Fitting a helical minibinder to ribosomal protein bL21

A surface built from strands and loops poses a mixed chemical problem: nonpolar side chains lie beside polar groups and exposed backbone, and a binder must cover the former without leaving the latter short of hydrogen bonds. The target here, bacterial large ribosomal subunit protein bL21, presented such a surface to a minibinder of 91 residues.

Target sequence: MFAIIETGGKQYKVQQGDVLYIEKLNAGEGESVTFDRVLAVSKDGGLVTGSPVVAGATVSGKIEKHGRGQKITVYKYKPKKNYRRKQGHRQPYTKVTIESIQA

Starting binder sequence: SFLMRIIRKLRRLLEKYYRRLKRSTEPGAPYLIRAIELSFRLLAMGTANGLVLALEVAEEAFKLAVNKGLYSGSAEALRQVRRIRREWEAQ

Folding the sequences together gives this model.
């Protein structure tokens, strides 16, 4: 079971137990967060899509920490080429553990 | 660029099936139309993240249609989506 959520102007594929580095949220460390812009949910061997969001679907997570630095979750299938550029993006981020998908 | 070439390939493939599905009375047509529209929104981002998510949406939708017999064109569509995914992953 997975969902596609939209938060901070970006989209993420999420499953229960995933750890994400996302655009900074205003809630405090240790607090629960609910993502209510769910674009799609895969369940029961099928895909439910929204127009634009799946009505009544939510994703719950726990805020582990906030930080600044290098890491924003990027969903990629393409393997990186032999690339040696240093990471240097000092983006505010929130580390979130996905707890559940309610659809 | 390579990214934009793959985006255009997937977009053209999905536009083909979108037109066919708009004319179809098969039971999966409304479902597949909505999935393709989501994939179009994701492709419009113009990013690798958008492309990967659009591929996920399309593959899952056509796979369900194959498994449940919802659309006669779904097996071919699924094969073509998977071929595009492999091309992206190969480079």
């Amino acid at each position: 079971m997975f969902a596609i959520i939209e938060t901070g102007g970006k989209q993420y594929k999420v499953q229960q137990g995933d750890v994400l580095y996302i655009e900074k949220l205003n809630a405090g460390e240790g607090e629960s967060v609910t993502f209510d812009r769910v674009l799609a949910v895969s369940k029961d061997g099928g895909l439910v899509t929204g127009s634009p969001v799946v009505a009544g679907a939510t994703v719950s997570g726990k805020i582990e920490k906030h930080g600044r630095g290098q890491k924003i979750t990027v969903y990629k299938y393409k393997p990186k080429k032999n690339y040696r550029r240093k990471q240097g993006h000092r983006q505010p981020y929130t580390k979130v553990t996905i707890e559940s998908i309610q659809a | 660029s390579f990214l934009m070439r793959i985006i255009r390939k997937l977009r053209r493939l999905l536009e083909k099936y979108y037109r066919r599905l708009k004319r179809s009375t098969e039971p999966g047509a409304p479902y597949l139309i909505r999935a393709i529209e989501l994939s179009f929104r994701l492709l419009a981002m113009g990013t690798a993240n958008g492309l990967v998510l659009a591929l996920e949406v399309a593959e899952e939708a056509f796979k369900l249609a194959v498994n449940k017999g919802l659309y006669s064109g779904s097996a071919e569509a699924l094969r073509q989506v998977r071929r595009i995914r492999r091309e992206w992953e190969a480079q």

All structures and binding effects described here were predicted by computation, and none was measured. Each mutant of the binder was compared with the parent sequence, meaning the best design up to that point.

Asparagine in place of Leu53 was predicted to be strongly deleterious. The leucine, on binder helix 3, had rested against target Gln11, Lys13 and Tyr75, and the mutant could not be placed reliably on the target. Glutamine and lysine have hydrocarbon stems beneath their polar tips, which probably suited leucine better than a small amide.

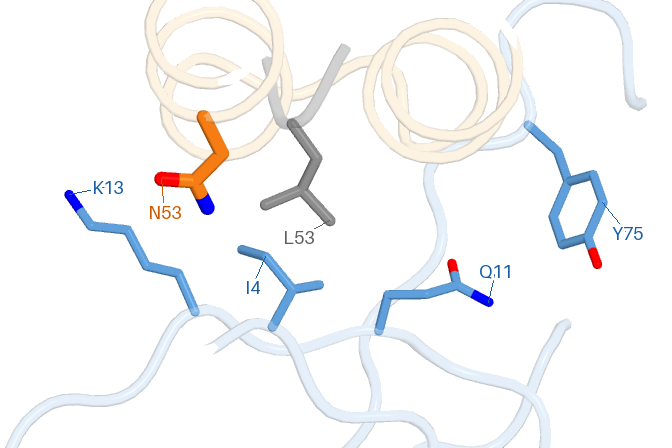
Asparagine in place of Leu53 near target Gln11, Lys13 and Tyr75, with the old side chain gray, the new one orange and target residues blue. Each close-up shows one of several predicted models, with close polar atoms joined by dashes; only those that persist from model to model count as bonds in the text.

With valine in place of Leu64, the mutant outperformed the parent sequence in silico. On helix 3, leucine had touched target Gly46, whereas valine lay against both Gly45 and Gly46. Binder Lys68 also gained a hydrogen bond to the target's Gly45 backbone, and binder Glu56 packed against target Lys13. Glycines leave the main chain exposed, so a shorter side chain may have let the helix settle closer. The edit was kept.

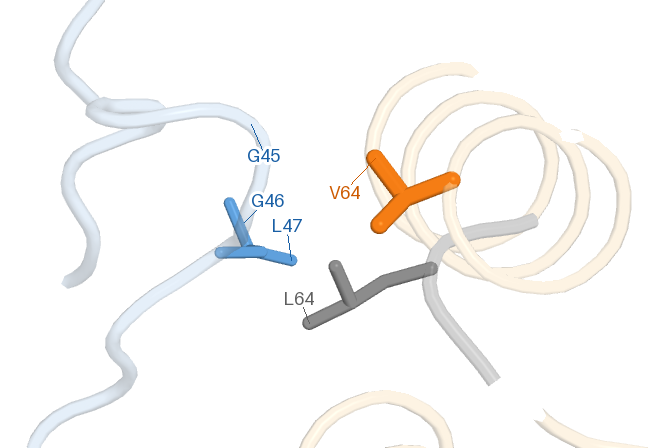
Valine in place of Leu64, beside target Gly45, Gly46 and Leu47.

Serine in place of Arg34 was predicted to be neutral and was not retained. The helix 2 arginine had only grazed target Thr49, while serine formed a hydrogen bond with it. An exposed hydrogen bond competes with water, which may explain the lack of gain.

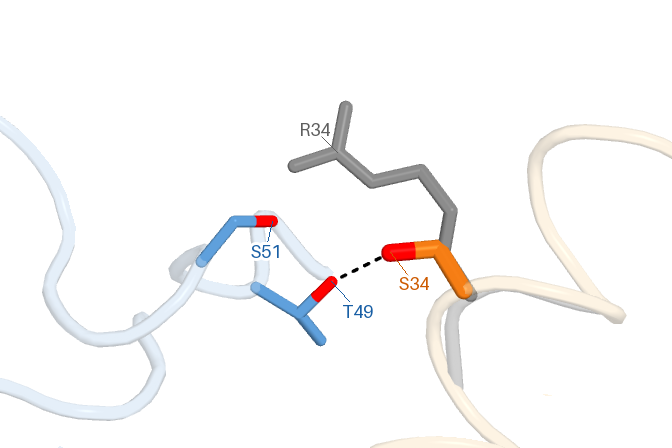
Serine in place of Arg34, near target Thr49 and Ser51.

Threonine in place of Met45 was predicted to be beneficial. Methionine had reached from helix 2 to pack against target Gln11, which threonine scarcely touched, and the packing of binder Glu56 against target Lys13 was lost. These diminished contacts did not explain the improvement. Thr45 joined Val64 in the parent sequence.

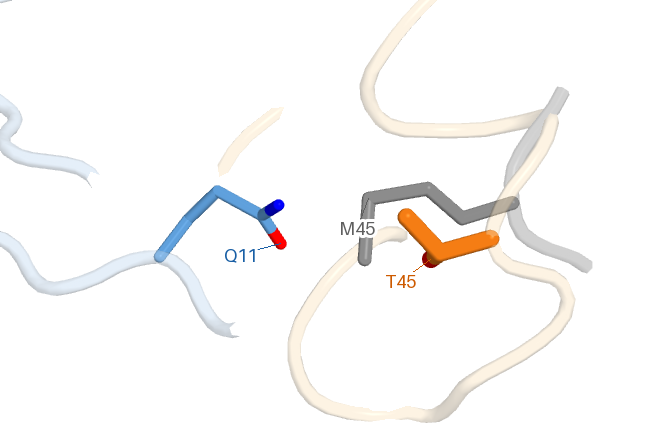
Threonine in place of Met45, with target Gln11.

The mutant with tyrosine in place of Asn49 underperformed by a wide margin in silico. This helix 3 asparagine had formed a hydrogen bond to the backbone of target Gln11. Tyrosine instead lay against target Tyr12 and bonded to the backbone of target Lys13. A short amide can pair closely with a strand's main chain, and the long aromatic side chain apparently could not reproduce that geometry.

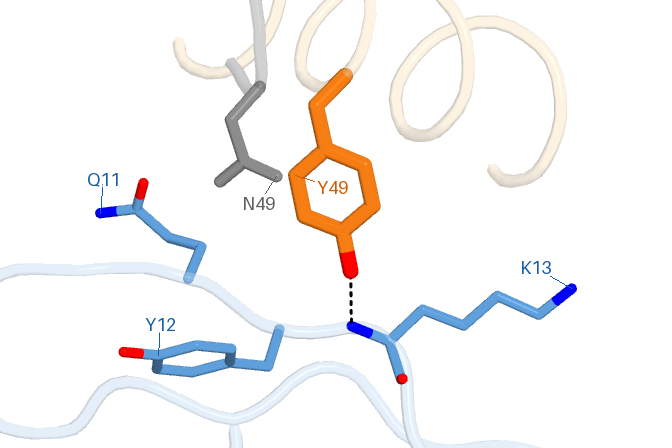
Tyrosine in place of Asn49, alongside target Gln11, Tyr12 and Lys13.

Glutamate in place of Tyr31 gave a mutant that outperformed the parent sequence in silico. The helix 2 tyrosine had leaned on target Leu47. Glutamate merely brushed target Thr49, but the backbone of binder Ala35 gained a hydrogen bond to that threonine. Removing the ring may have allowed helix 2 to sit better against the strand. This edit was carried forward.

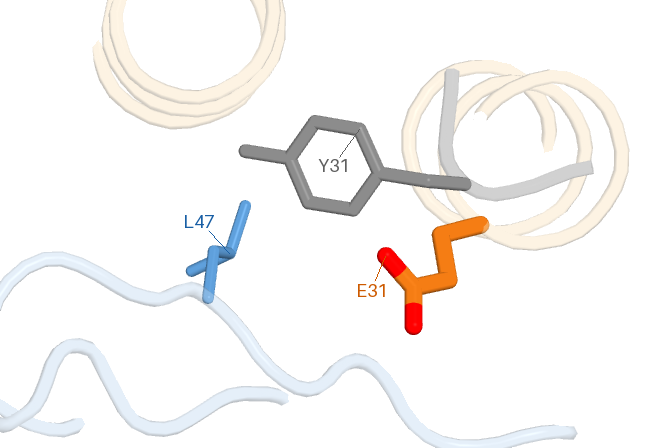
Glutamate in place of Tyr31, near target Leu47.

Lysine in place of Leu53 was predicted to be highly deleterious. Where leucine had packed against target Gln11 and Lys13, no dependable arrangement of the complex emerged. Repulsion from the target lysine may have contributed, but uncharged asparagine had also fared badly, pointing to lost nonpolar packing as the shared cause.

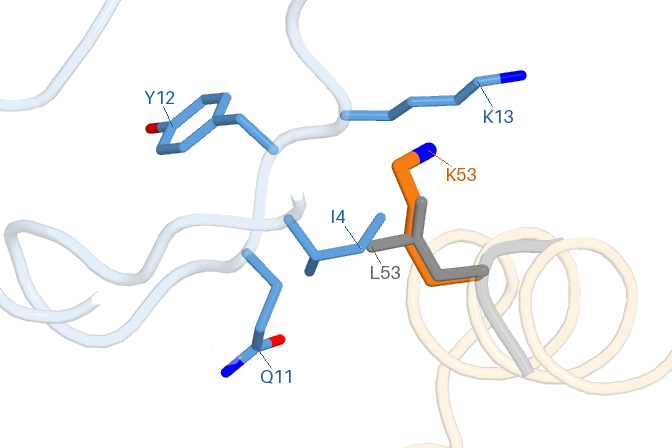
Lysine in place of Leu53, with target Ile4, Gln11, Tyr12 and Lys13.

A mutant combining leucine in place of Ala35, tyrosine in place of Glu60 and phenylalanine in place of Lys68 greatly underperformed in silico. In the parent sequence, the Ala35 backbone bonded to target Thr49, and Lys68 skimmed target Gly45 and Gly46. Glu60, on helix 3, packed against target Phe2, Ser42 and Leu47 and formed a hydrogen bond with the serine. The mutant's position on the target was uncertain. The added bulk may have crowded the interface, although no single edit could be blamed.

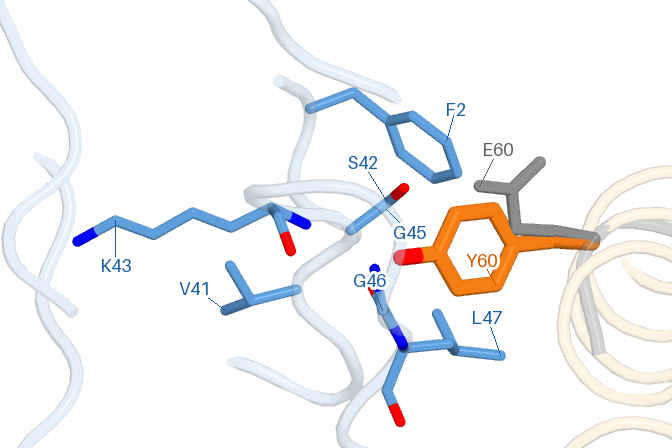
Tyrosine in place of Glu60, superimposed on the earlier design's pose, near target Phe2, Ser42 and Leu47.

Together, serine in place of Arg34, tyrosine in place of Ala61 and isoleucine in place of Lys68 were predicted to be severely deleterious. Serine again bonded to target Thr49, tyrosine pressed on target Leu47 where alanine had hardly reached, and isoleucine lost the lysine's light contact with the target glycines. Since the serine alone had been neutral earlier, suspicion fell on the helix 3 edits, perhaps on a large ring occupying an alanine's space.

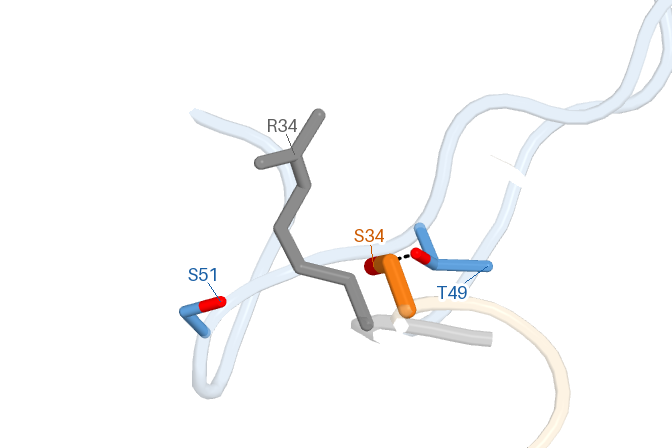
Serine in place of Arg34, shown with target Thr49 and Ser51.

Serine in place of Arg34, arginine in place of Glu37 and aspartate in place of Glu56 were jointly predicted to be beneficial. Serine made its hydrogen bond to target Thr49, while neither residue at binder position 37, on helix 2, held a lasting contact with the target. On helix 3, aspartate preserved the salt bridge to target Lys13 with a shorter, less flexible side chain. The gain could not be assigned to any one edit, and all three entered the parent sequence.

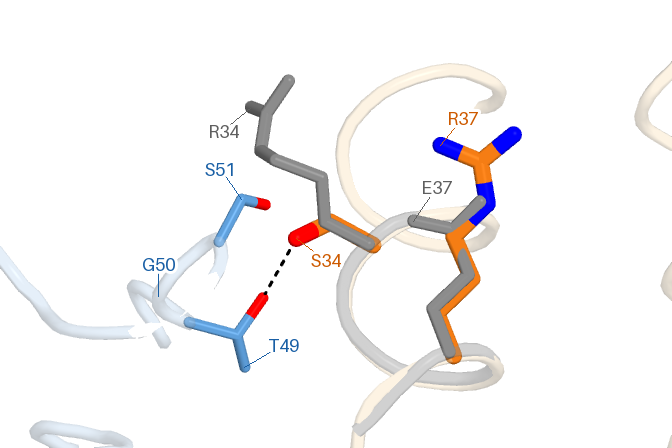
Serine in place of Arg34 and arginine in place of Glu37, near target Thr49, Gly50 and Ser51.

With glutamine in place of Ala35, tyrosine in place of Leu53 and asparagine in place of Val64, the mutant underperformed heavily in silico. Glutamine packed against target Leu47 and Thr49 and bonded to the Leu47 backbone, replacing the alanine's backbone bond to Thr49. Tyrosine kept contact with target Lys13 but exchanged Gln11 for Tyr12, and asparagine retained only Gly46 of the target's glycine pair. Binder Arg41 lost its bond to the target Gly50 backbone and its packing against target Pro52, and binder Asn49 lost its bond to the target Gln11 backbone. Such scattered losses suggested that the whole binder had shifted.

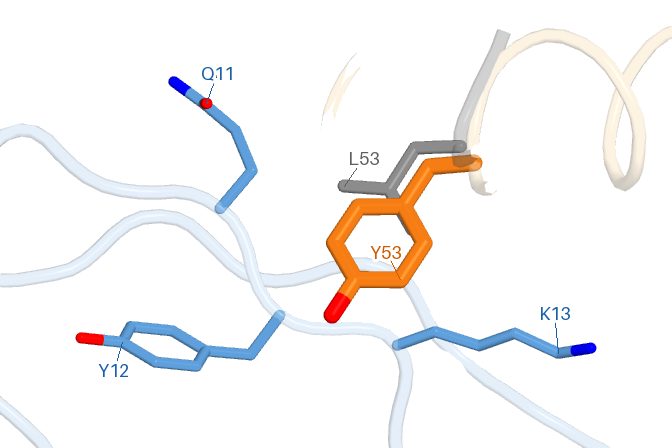
Tyrosine in place of Leu53, beside target Gln11, Tyr12 and Lys13.

Asparagine in place of Leu38, lysine in place of Leu53 and aspartate in place of Glu60 were predicted to be strongly deleterious in combination. Leu38, on helix 2, had covered target Leu39 and Thr49, so the mutant gave up packing leucines on both helices and shortened the acid that reached target Ser42. No convincing complex resulted. The lysine had been very damaging by itself, leaving the cost of the other edits unknown.

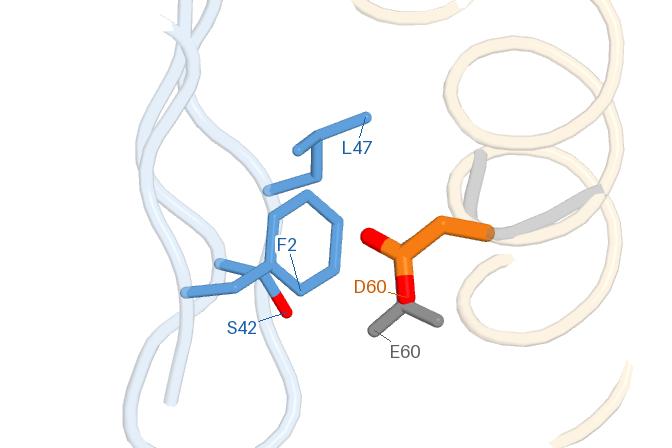
Aspartate in place of Glu60, overlaid on the earlier design's pose, with target Phe2, Ser42 and Leu47.

The mutant carrying asparagine in place of Ser34, tyrosine in place of Leu53 and isoleucine in place of Glu60 underperformed in silico. Asparagine bonded to target Ser51 instead of Thr49, and tyrosine again traded target Gln11 for Tyr12. Isoleucine still packed against target Phe2 and Leu47 but could offer no hydrogen bond to Ser42. Binder Ala35 lost its bond to target Thr49, binder Leu38 its packing there, and binder Arg41 its bond to the target Gly50 backbone. Helix 2 appeared to have loosened, though the responsible edit was not isolated.

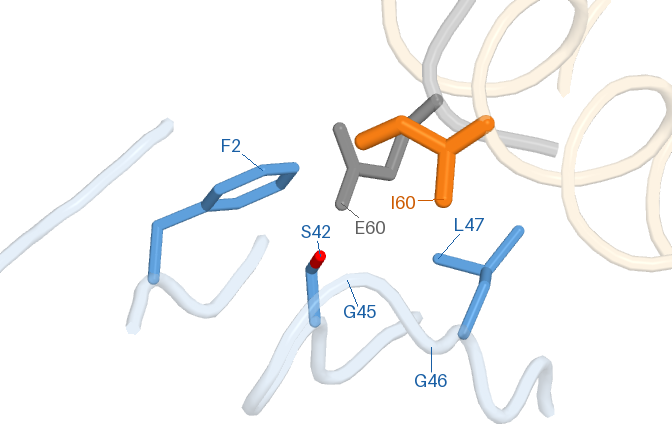
Isoleucine in place of Glu60, near target Phe2, Ser42 and Leu47.

Glutamine in place of Glu31 was predicted to be neutral, and glutamate stayed. The acid had made only glancing contact with target Thr49, as the amide did with target Leu47 and Thr49. The negative charge therefore seemed unimportant here.

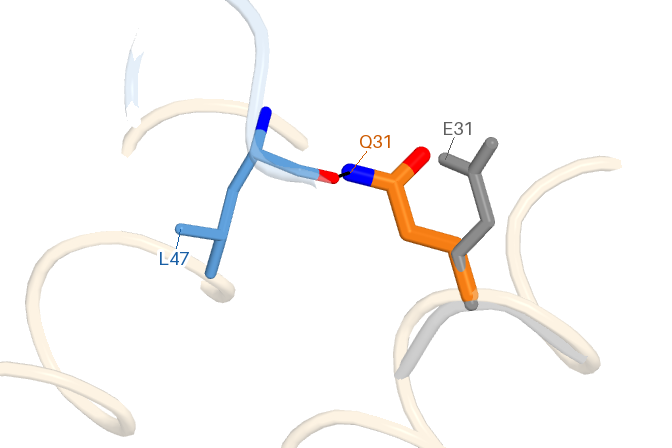
Glutamine in place of Glu31, with target Leu47.

A mutant with lysine in place of Ala44 roughly matched the parent sequence in silico and was not adopted. Neither residue at this helix 2 position engaged the target consistently, which probably explained the tolerance for added length and charge.

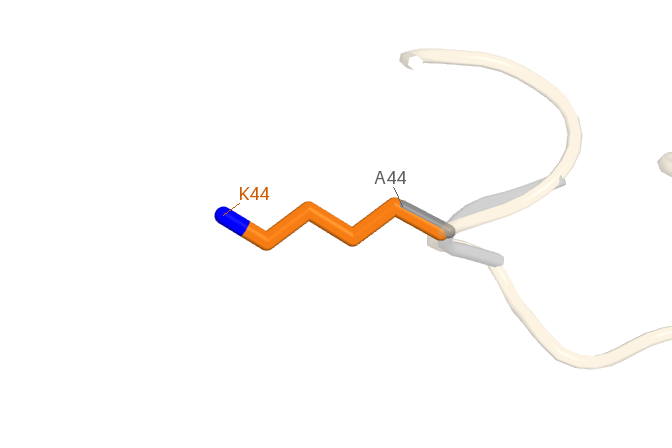
Lysine in place of Ala44, with no target residue near enough to be drawn.

For leucine in place of Lys68, the predicted effect was neutral. Lysine had donated a hydrogen bond to the backbone of target Gly45, which leucine only grazed. That bond, made by a flexible side chain, apparently contributed little. The parent sequence kept its lysine.

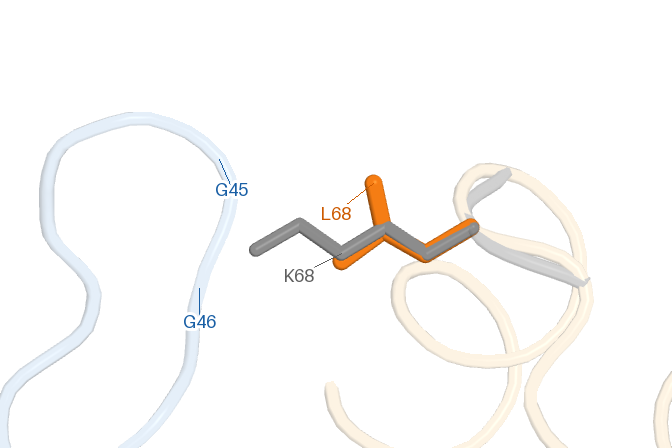
Leucine in place of Lys68, beside target Gly45 and Gly46.

Proline in place of Glu31 left performance about unchanged in silico and was not kept. Both residues lightly touched target Thr49, although the mutant lacked the bond from binder Arg41 to the target Gly50 backbone. With glutamate, glutamine and proline all comparable, the earlier gain at this position most likely came from removing tyrosine.

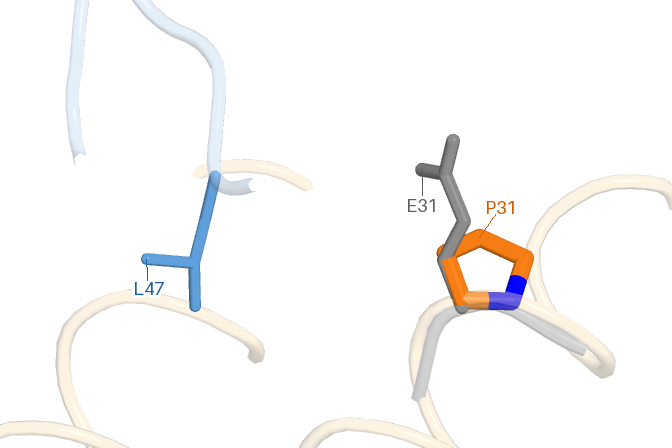
Proline in place of Glu31, near target Leu47.

Phenylalanine in place of Leu38 was predicted to be deleterious. The ring kept leucine's contacts with target Leu39 and Thr49 and also reached target Ile4 and Ala40, but binder Arg41 no longer packed against target Pro52 or bonded to its backbone. The larger side chain may have gained local contact at the price of displacing the next turn of the helix.

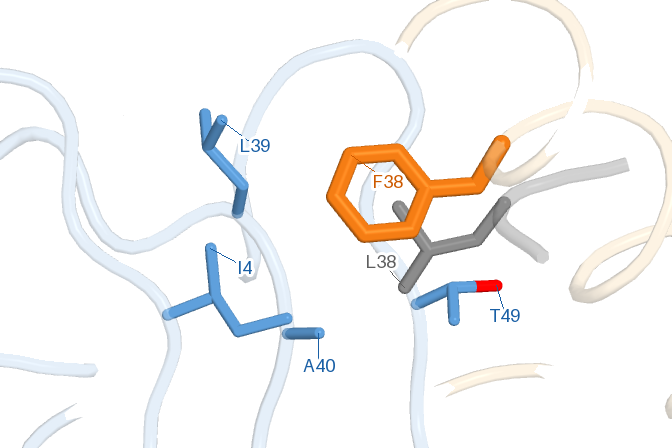
Phenylalanine in place of Leu38, among target Ile4, Leu39, Ala40 and Thr49.

The best design overall carried glutamate in place of Tyr31, serine in place of Arg34, arginine in place of Glu37, threonine in place of Met45, aspartate in place of Glu56 and valine in place of Leu64. It far outperformed the starting binder in silico, and its interface was predicted with confidence.

Final binder sequence: SFLMRIIRKLRRLLEKYYRRLKRSTEPGAPELISAIRLSFRLLATGTANGLVLALDVAEEAFKVAVNKGLYSGSAEALRQVRRIRREWEAQ

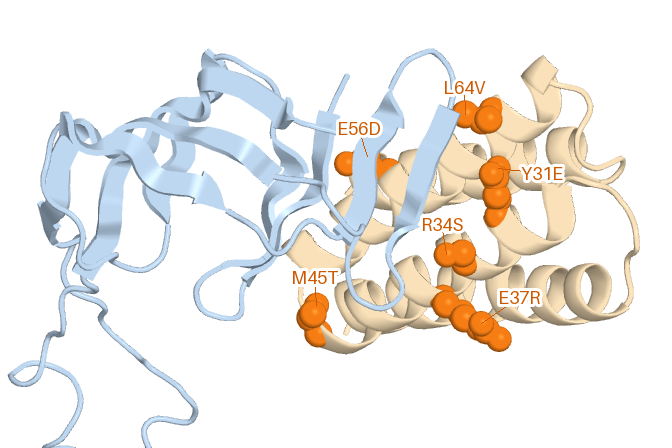
The whole final complex, with the target pale blue, the binder pale orange and side chains that differ from the start as orange spheres.

Against this target, the predictions favored an interface carried by helices 2 and 3, with modestly sized nonpolar side chains set among polar groups. On helix 3, the clearest preferences were for binder Leu53 against target Gln11 and Lys13, and for the short amide of binder Asn49 at the target Gln11 backbone, while a compact valine at binder position 64 suited target Gly45 and Gly46. The favored design also paired binder Asp56 with target Lys13 and set binder Glu60 among target Phe2, Ser42 and Leu47, though neither position was edited alone. On helix 2, the predictions favored binder Leu38 over target Leu39 and Thr49, in an arrangement that let binder Ser34 and Ala35 bond to that threonine and binder Arg41 reach the backbone of target Gly50 and Pro52.

Binder positions 44 and 68 tolerated the single edits tried, and position 31 did best without its tyrosine. The predictions argued against asparagine or lysine at binder position 53, against aromatic rings at positions 38 and 49, and, less directly, against adding bulk at several interface positions at once.